# Changing a minibinder at the surface of a PanZ family protein

The target, an acetyl-CoA sensor PanZ family protein from Halomonas: MPVTLQHVDQTRWTQDPQARHDLIRIYRDADPACLAPEAAEAFVAEHLRAGNGFACALFNARLLGAVAVTSTADGTWQLSHLCVRAETRGRGVATRLLALVAADARTRAHRRLGVASPTSAEGALYARLGHEVDGDGRVLTGTPEEAP

The starting binder, 93 residues long: MALSPELREDLEVYVRGLRIVARHSPNPDIRASAREHLAEIAAASEEELEALVRSDAFEAAMHLVLDSLEDIGADPALRAKIEERLRERARRR

The two are predicted to dock like this:
Amino acid sequence: MPVTLQHVDQTRWTQDPQARHDLIRIYRDADPACLAPEAAEAFVAEHLRAGNGFACALFNARLLGAVAVTSTADGTWQLSHLCVRAETRGRGVATRLLALVAADARTRAHRRLGVASPTSAEGALYARLGHEVDGDGRVLTGTPEEAP
Amino acid sequence: MALSPELREDLEVYVRGLRIVARHSPNPDIRASAREHLAEIAAASEEELEALVRSDAFEAAMHLVLDSLEDIGADPALRAKIEERLRERARRR
């Protein structure tokens, strides 16, 4: 099953109506366990307008999961609002997306991954992927827990 | 192995949806993805189809075809059938 990583920045948001549509739908129709933003389109637009981005799970030419990414001055990608479509088998896609993001951060972008103040649903997922506490946040180790 | 009647129905509604998406989606990548999947299904053995239709990947693909049909505004009766098949799959889990 080829789930691949697609980054959505302001440029892609502007130039790719399908990615825009899918990204809004991910947050609008998110699994109830996700902390979904109050207004999906406004959240995505503002996050991108601020110069930030989303890492998305691309499957069959459509996005079905996303995590918001903020770059910090210390070279960390801070992750927030990890959501997948409620109708999919959520944890499998979310786990795969985080693995792809971790690999991309380490090998291509040379960035650490951080999670500040995760929701309890995110916390459970991040715990399965291995992490360290760093101050008030969590830093993913980049080595997923062995899965069944 | 032969597809059970339930799994064959799942495949049939998916293929019907893919044909519409391949012809009518305004997005060329989505049209190309739909055409590729139709070709793969046409070339697959009964064993390969059974494994495909049982998979979580296939269920996700059914949801995406439903989304694509909704985006096109196409075939409400087929969309209802796909929704029914997805509910039936959820009950089996």

The binder's second and fourth helices face a site that includes the target's helical Gln18, His21 and Arg25, its strand residues Phe59, Arg62 and Leu64, and nearby loops. Nothing here is measured: every structure and outcome is a prediction.

## Round 1: D56P and E70M

Problem: Binder Asp56 has no steady target contact, while Glu70 forms a salt bridge with target Arg25. What do proline and methionine do here?

Solution: Computed binding goes down sharply, and no reliable pose emerges. Proline may disrupt the fourth helix, and methionine cannot form the salt bridge. The starting design stays.

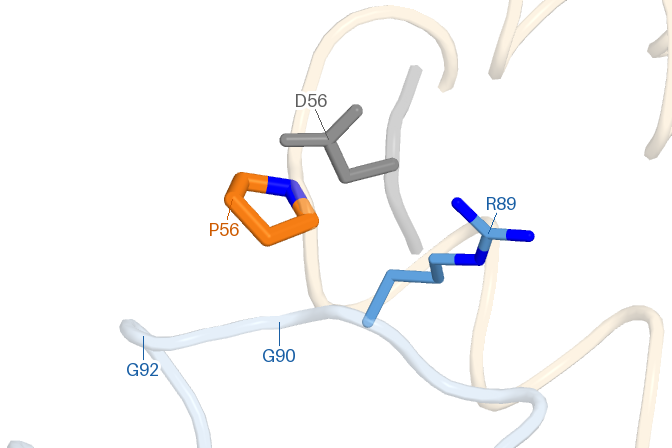
D56P near target Arg89, Gly90 and Gly92, with the old side chain gray, the new one orange and target residues blue. Throughout, dashed lines are the polar contacts of just the one model drawn; the text counts only contacts that most of the models share.

## Round 2: A60I and A61D

Problem: Both binder alanines rest on target Phe59. How do isoleucine and aspartate compare?

Solution: The pair is predicted to boost binding and becomes the running best. Ile60 reaches target Met1, Phe59, Leu64, Thr88 and Arg91, probably filling space that alanine leaves empty. Asp61 hydrogen-bonds to target Asn60, and binder Asp56 gains a salt bridge with target Arg91. Either change could be responsible.

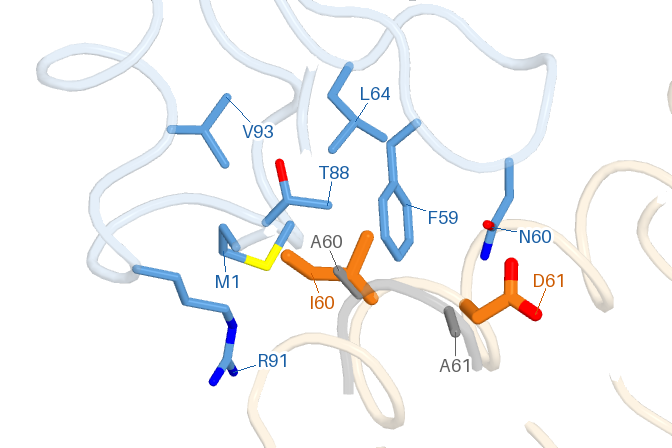
A60I and A61D with target Met1, Phe59, Asn60, Leu64, Thr88 and Arg91.

## Round 3: I30V and D67E

Problem: Binder Ile30 touches target Gln18 and Arg62; Asp67 pairs with target Arg25, Arg62 and Arg85. What if the first shrinks and the second lengthens?

Solution: The calculation favors this pair, and both changes carry forward. Val30 keeps only Gln18. Glu67 retains the salt bridges and lies against Arg25, although it approaches the like-charged target Asp22. Its extra reach may suit the arginines.

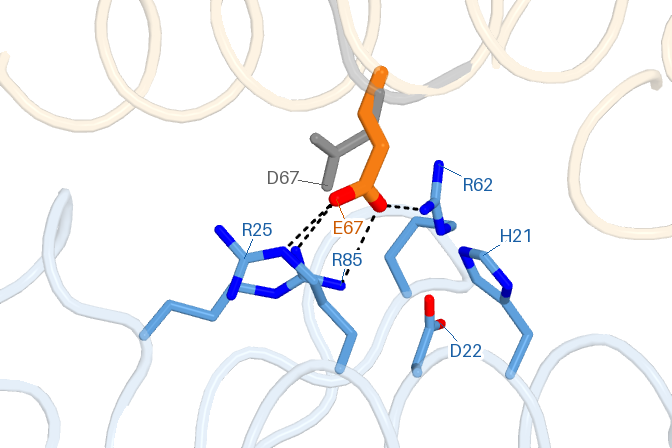
D67E among target Asp22, Arg25, Arg62 and Arg85.

## Round 4: D56Y and D61K

Problem: Binder Asp56 pairs with target Arg91, and Asp61 hydrogen-bonds to target Asn60. How do tyrosine and lysine fare?

Solution: They are expected to reduce affinity greatly and are dropped. Tyr56 touches target Met1 and Arg91 and hydrogen-bonds to the target backbone, while Lys61 lies on target Phe59. These contacts apparently cannot replace the aspartates' interactions beside an arginine-rich surface.

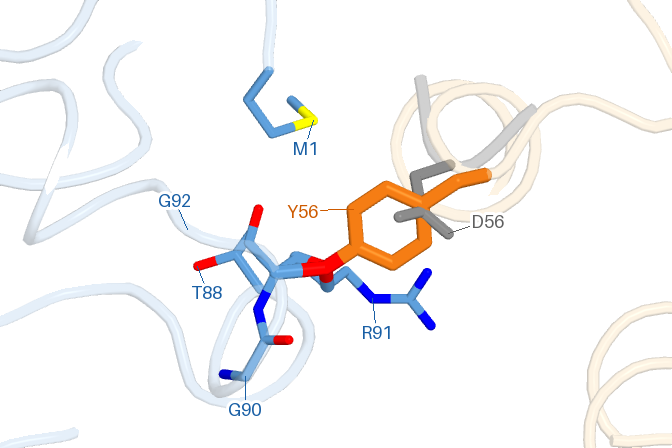
D56Y beside target Met1, Gly90 and Arg91.

## Round 5: S25Y and H37S

Problem: Ser25, in a binder loop, makes no lasting contact; binder His37 hydrogen-bonds to target Asn60. What follows from a larger residue at 25 and a smaller one at 37?

Solution: Computed binding goes up, giving a new running best. Tyr25 lies against target Gln18 and hydrogen-bonds to it, while Ser37 only grazes Asn60. Binder Val30 also gains contact with target Ala61. The tyrosine plausibly extends the interface, though it is not tested alone.

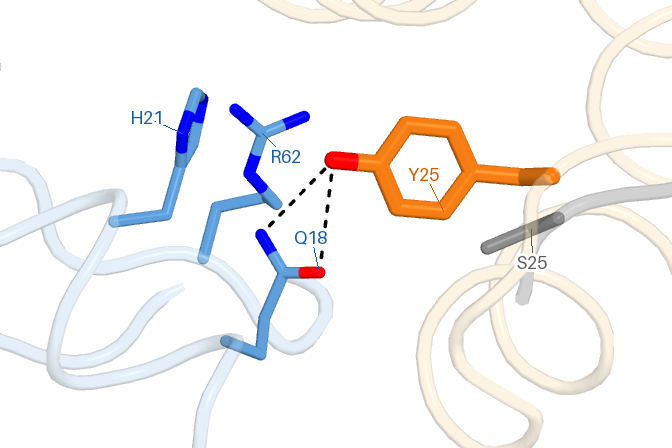
S25Y near target Gln18, His21 and Arg62.

## Round 6: E59P and H63Q

Problem: Binder Glu59 forms a salt bridge with target Arg91, and His63 touches target Glu87. What happens with proline and glutamine?

Solution: The pair is predicted to be very harmful and is discarded. Both new residues still touch their partners, but Arg91 loses its salt bridges to binder positions 56 and 59. Proline, lacking a backbone NH, may also strain the helix.

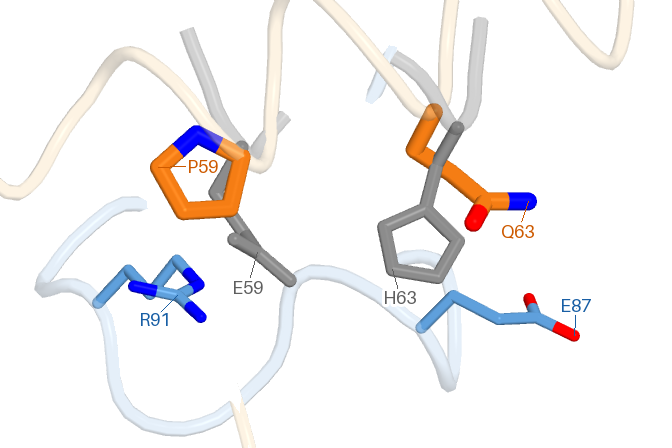
E59P and H63Q with target Glu87 and Arg91.

## Round 7: D29L and D61L

Problem: Binder Asp29 brushes target Ala61; Asp61 touches target Phe59 and hydrogen-bonds to Asn60. What does leucine do at both positions?

Solution: The calculation strongly disfavors it, so the aspartates stay. Leu29 remains marginal, and Leu61 keeps Phe59 without the hydrogen bond. Binder Asp56 also loses target Arg91. As in round 4, packing alone seems a poor substitute at 61.

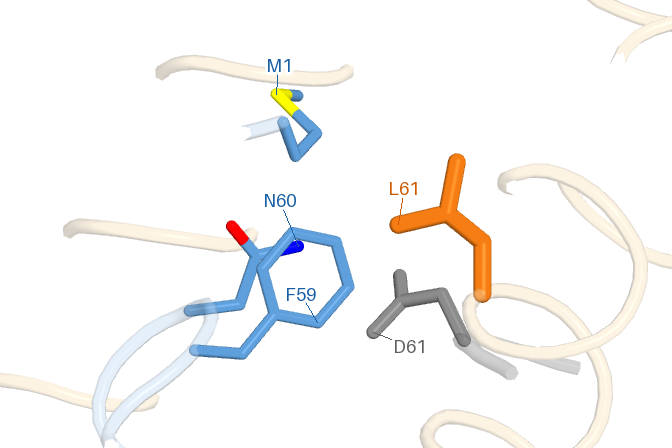
D61L beside target Met1, Phe59 and Asn60.

## Round 8: A57I and L64Y

Problem: Binder Ala57 touches target Phe59, and binder Leu64 nestles among target Phe59, Arg62, Leu64 and Arg85. How does added bulk affect them?

Solution: It is predicted to diminish binding greatly, and neither change is kept. Ile57 adds target Met1 and Pro2. Tyr64 hydrogen-bonds to the backbone of target Leu63 but loses Phe59 and Arg85, suggesting that its ring fits less well than leucine.

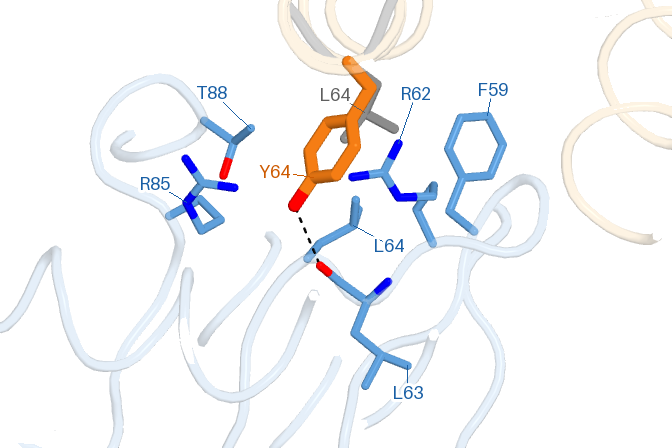
L64Y among target Phe59, Arg62, Leu63, Leu64 and Arg85.

## Round 9: S33V and D56L

Problem: Binder Ser33 touches target Asn60, and Asp56 pairs with target Arg91. What if both become hydrophobic?

Solution: Computed binding goes down, and the running best stands. Val33 and Leu56 touch the same partners, but leucine cannot form the salt bridge, a likely cost.

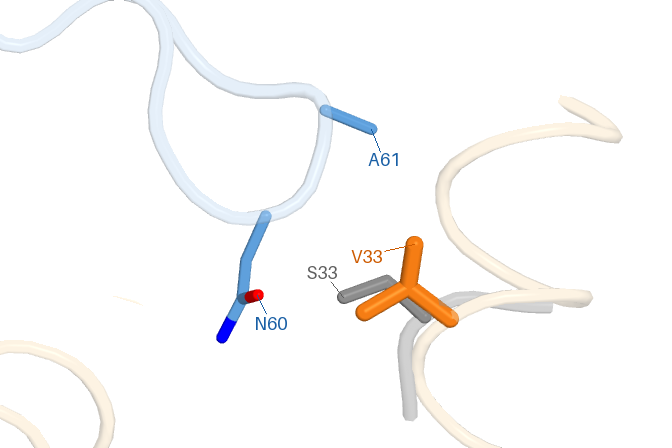
S33V beside target Asn60 and Ala61.

## Round 10: N27E and L64A

Problem: Binder Asn27 touches target Gln18, while binder Leu64 sits against the target's strand residues. How do glutamate and alanine compare?

Solution: The pair is expected to reduce affinity sharply and is set aside. Glu27 keeps Gln18, but Ala64 merely skims target Arg62, probably leaving a gap in the interface.

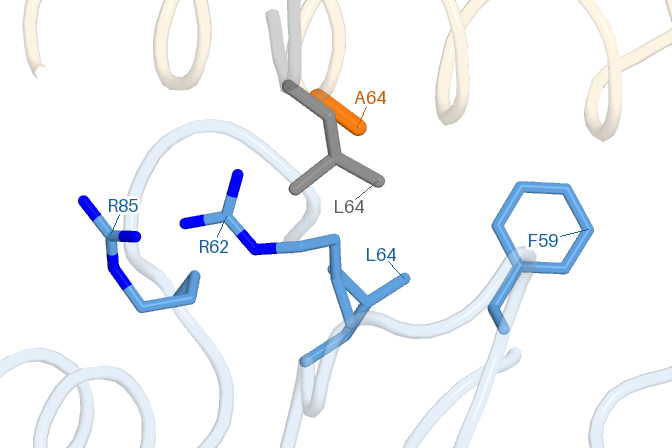
L64A facing target Phe59, Arg62, Leu64 and Arg85.

## Round 11: V30A and L64A

Problem: Binder Val30 contacts target Gln18, Ala61 and Arg62, and binder Leu64 also meets Arg62. What happens when both become alanine?

Solution: This is strongly disfavored by the calculation and is not kept. The model finds no dependable pose, perhaps because both helices lose hydrophobic packing at once.

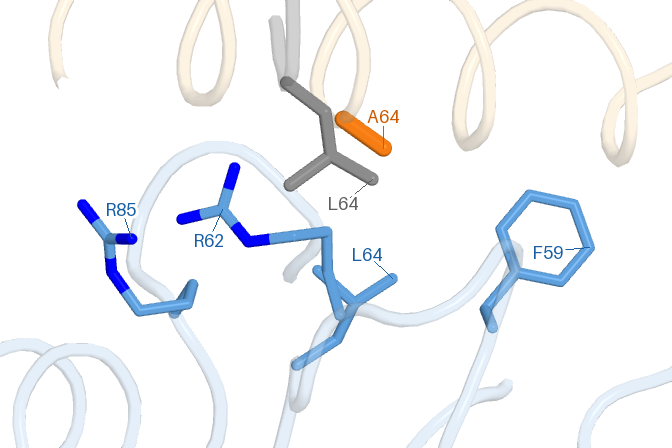
L64A with target Phe59, Arg62, Leu64 and Arg85.

## Round 12: E67K and D71R

Problem: Binder Glu67 pairs with target Arg25, Arg62 and Arg85; Asp71 pairs with Arg62 and hydrogen-bonds to target His21. What does reversing both charges do?

Solution: Computed binding goes down steeply, so the acids stay. The pose becomes uncertain, most likely because the arginines repel the new positive charges.

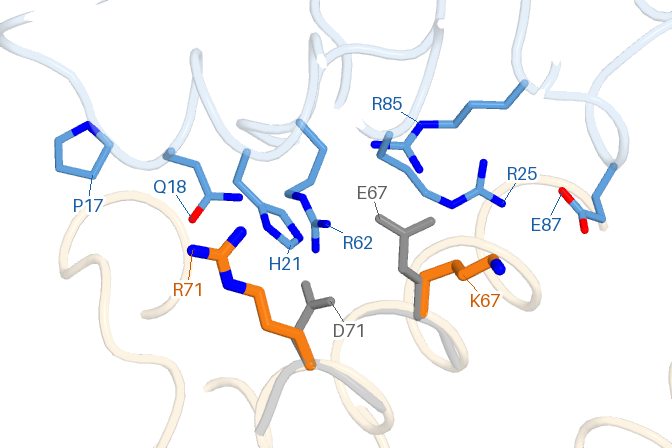
E67K and D71R laid onto the earlier design's pose, near target His21, Arg25, Arg62 and Arg85.

## Round 13: E59Q and I60Y

Problem: Binder Glu59 pairs with target Arg91, and Ile60 packs between target Phe59 and Arg91. How do glutamine and tyrosine fare?

Solution: They are predicted to be harmful and are dropped. Gln59 touches Arg91 without a salt bridge. Tyr60 trades target Met1 for Val93 and hydrogen-bonds to the Arg91 backbone. The lost charge or the larger ring could be responsible.

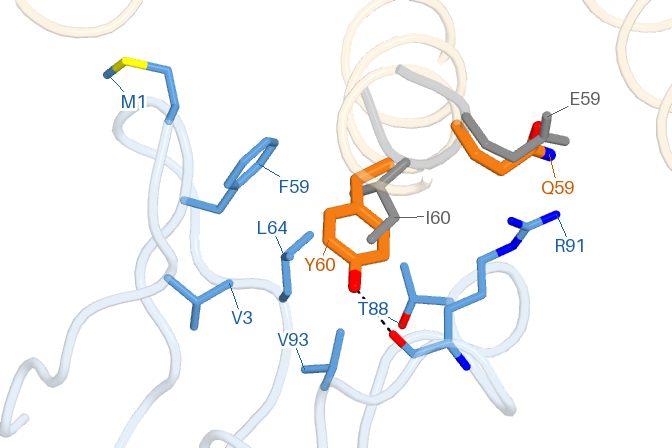
I60Y and E59Q with target Met1, Phe59, Leu64, Thr88, Arg91 and Val93.

## Round 14: I60Q and D61F

Problem: Binder Ile60 and Asp61 both touch target Phe59, and Asp61 hydrogen-bonds to target Asn60. What if 60 becomes polar and 61 hydrophobic?

Solution: The exchange is predicted to diminish binding severely and is discarded. The binder shifts: Gln60 contacts only target Val93, while Phe61 meets target Val3, Phe59 and Leu64. The ring may be drawn toward the patch that isoleucine vacates.

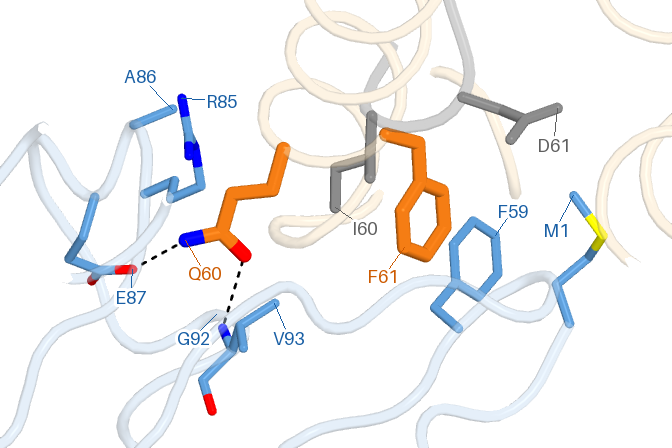
I60Q and D61F near target Met1, Phe59 and Val93.

## Round 15: S37Q and D56R

Problem: Binder Ser37 grazes target Asn60, and Asp56 pairs with target Arg91. What do glutamine and arginine bring?

Solution: The calculation disfavors them, leaving the running best unchanged. Gln37 still scarcely reaches Asn60. Arg56 touches Arg91 and hydrogen-bonds to its backbone, but replacing a salt bridge with like charges probably costs more.

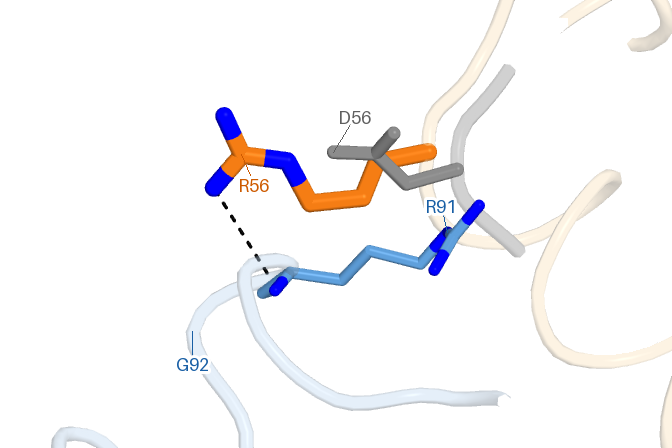
D56R beside target Arg91 and Gly92.

## The final design

The overall best comes from round 5 and carries S25Y, I30V, H37S, A60I, A61D and D67E. It is predicted to bind far better than the start, with a confidently modelled interface.

Its sequence: MALSPELREDLEVYVRGLRIVARHYPNPDVRASARESLAEIAAASEEELEALVRSDAFEIDMHLVLESLEDIGADPALRAKIEERLRERARRR

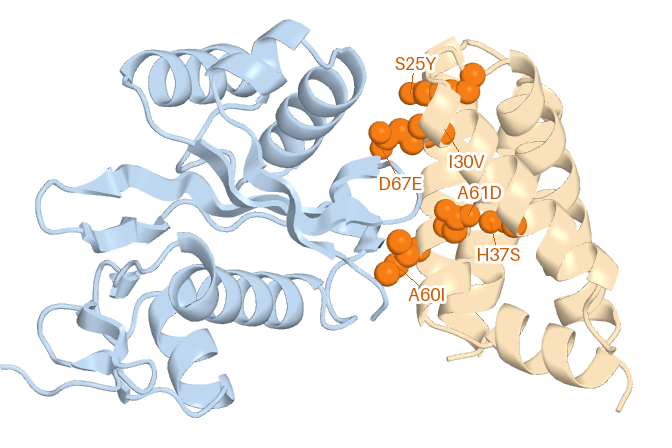
The final complex, with the target pale blue, the binder pale orange and side chains that differ from the start as orange spheres.

## What this target wants

Changes come in pairs, so single-position preferences are inferences. The predictions favor a hydrophobic center, with binder Ile60 and Leu64 covering target Phe59 and Leu64. Around it they favor acidic binder residues: Glu67 and Asp71 at the target's Arg25, Arg62 and Arg85 cluster, Asp56 and Glu59 at target Arg91, and Asp61 at target Asn60. Binder Tyr25 and Val30 appear to suit target Gln18.

The predictions argue against neutralizing or reversing those acids, putting proline in the fourth helix, placing tyrosine or glutamine at binder position 60, and replacing binder Leu64 with alanine or tyrosine.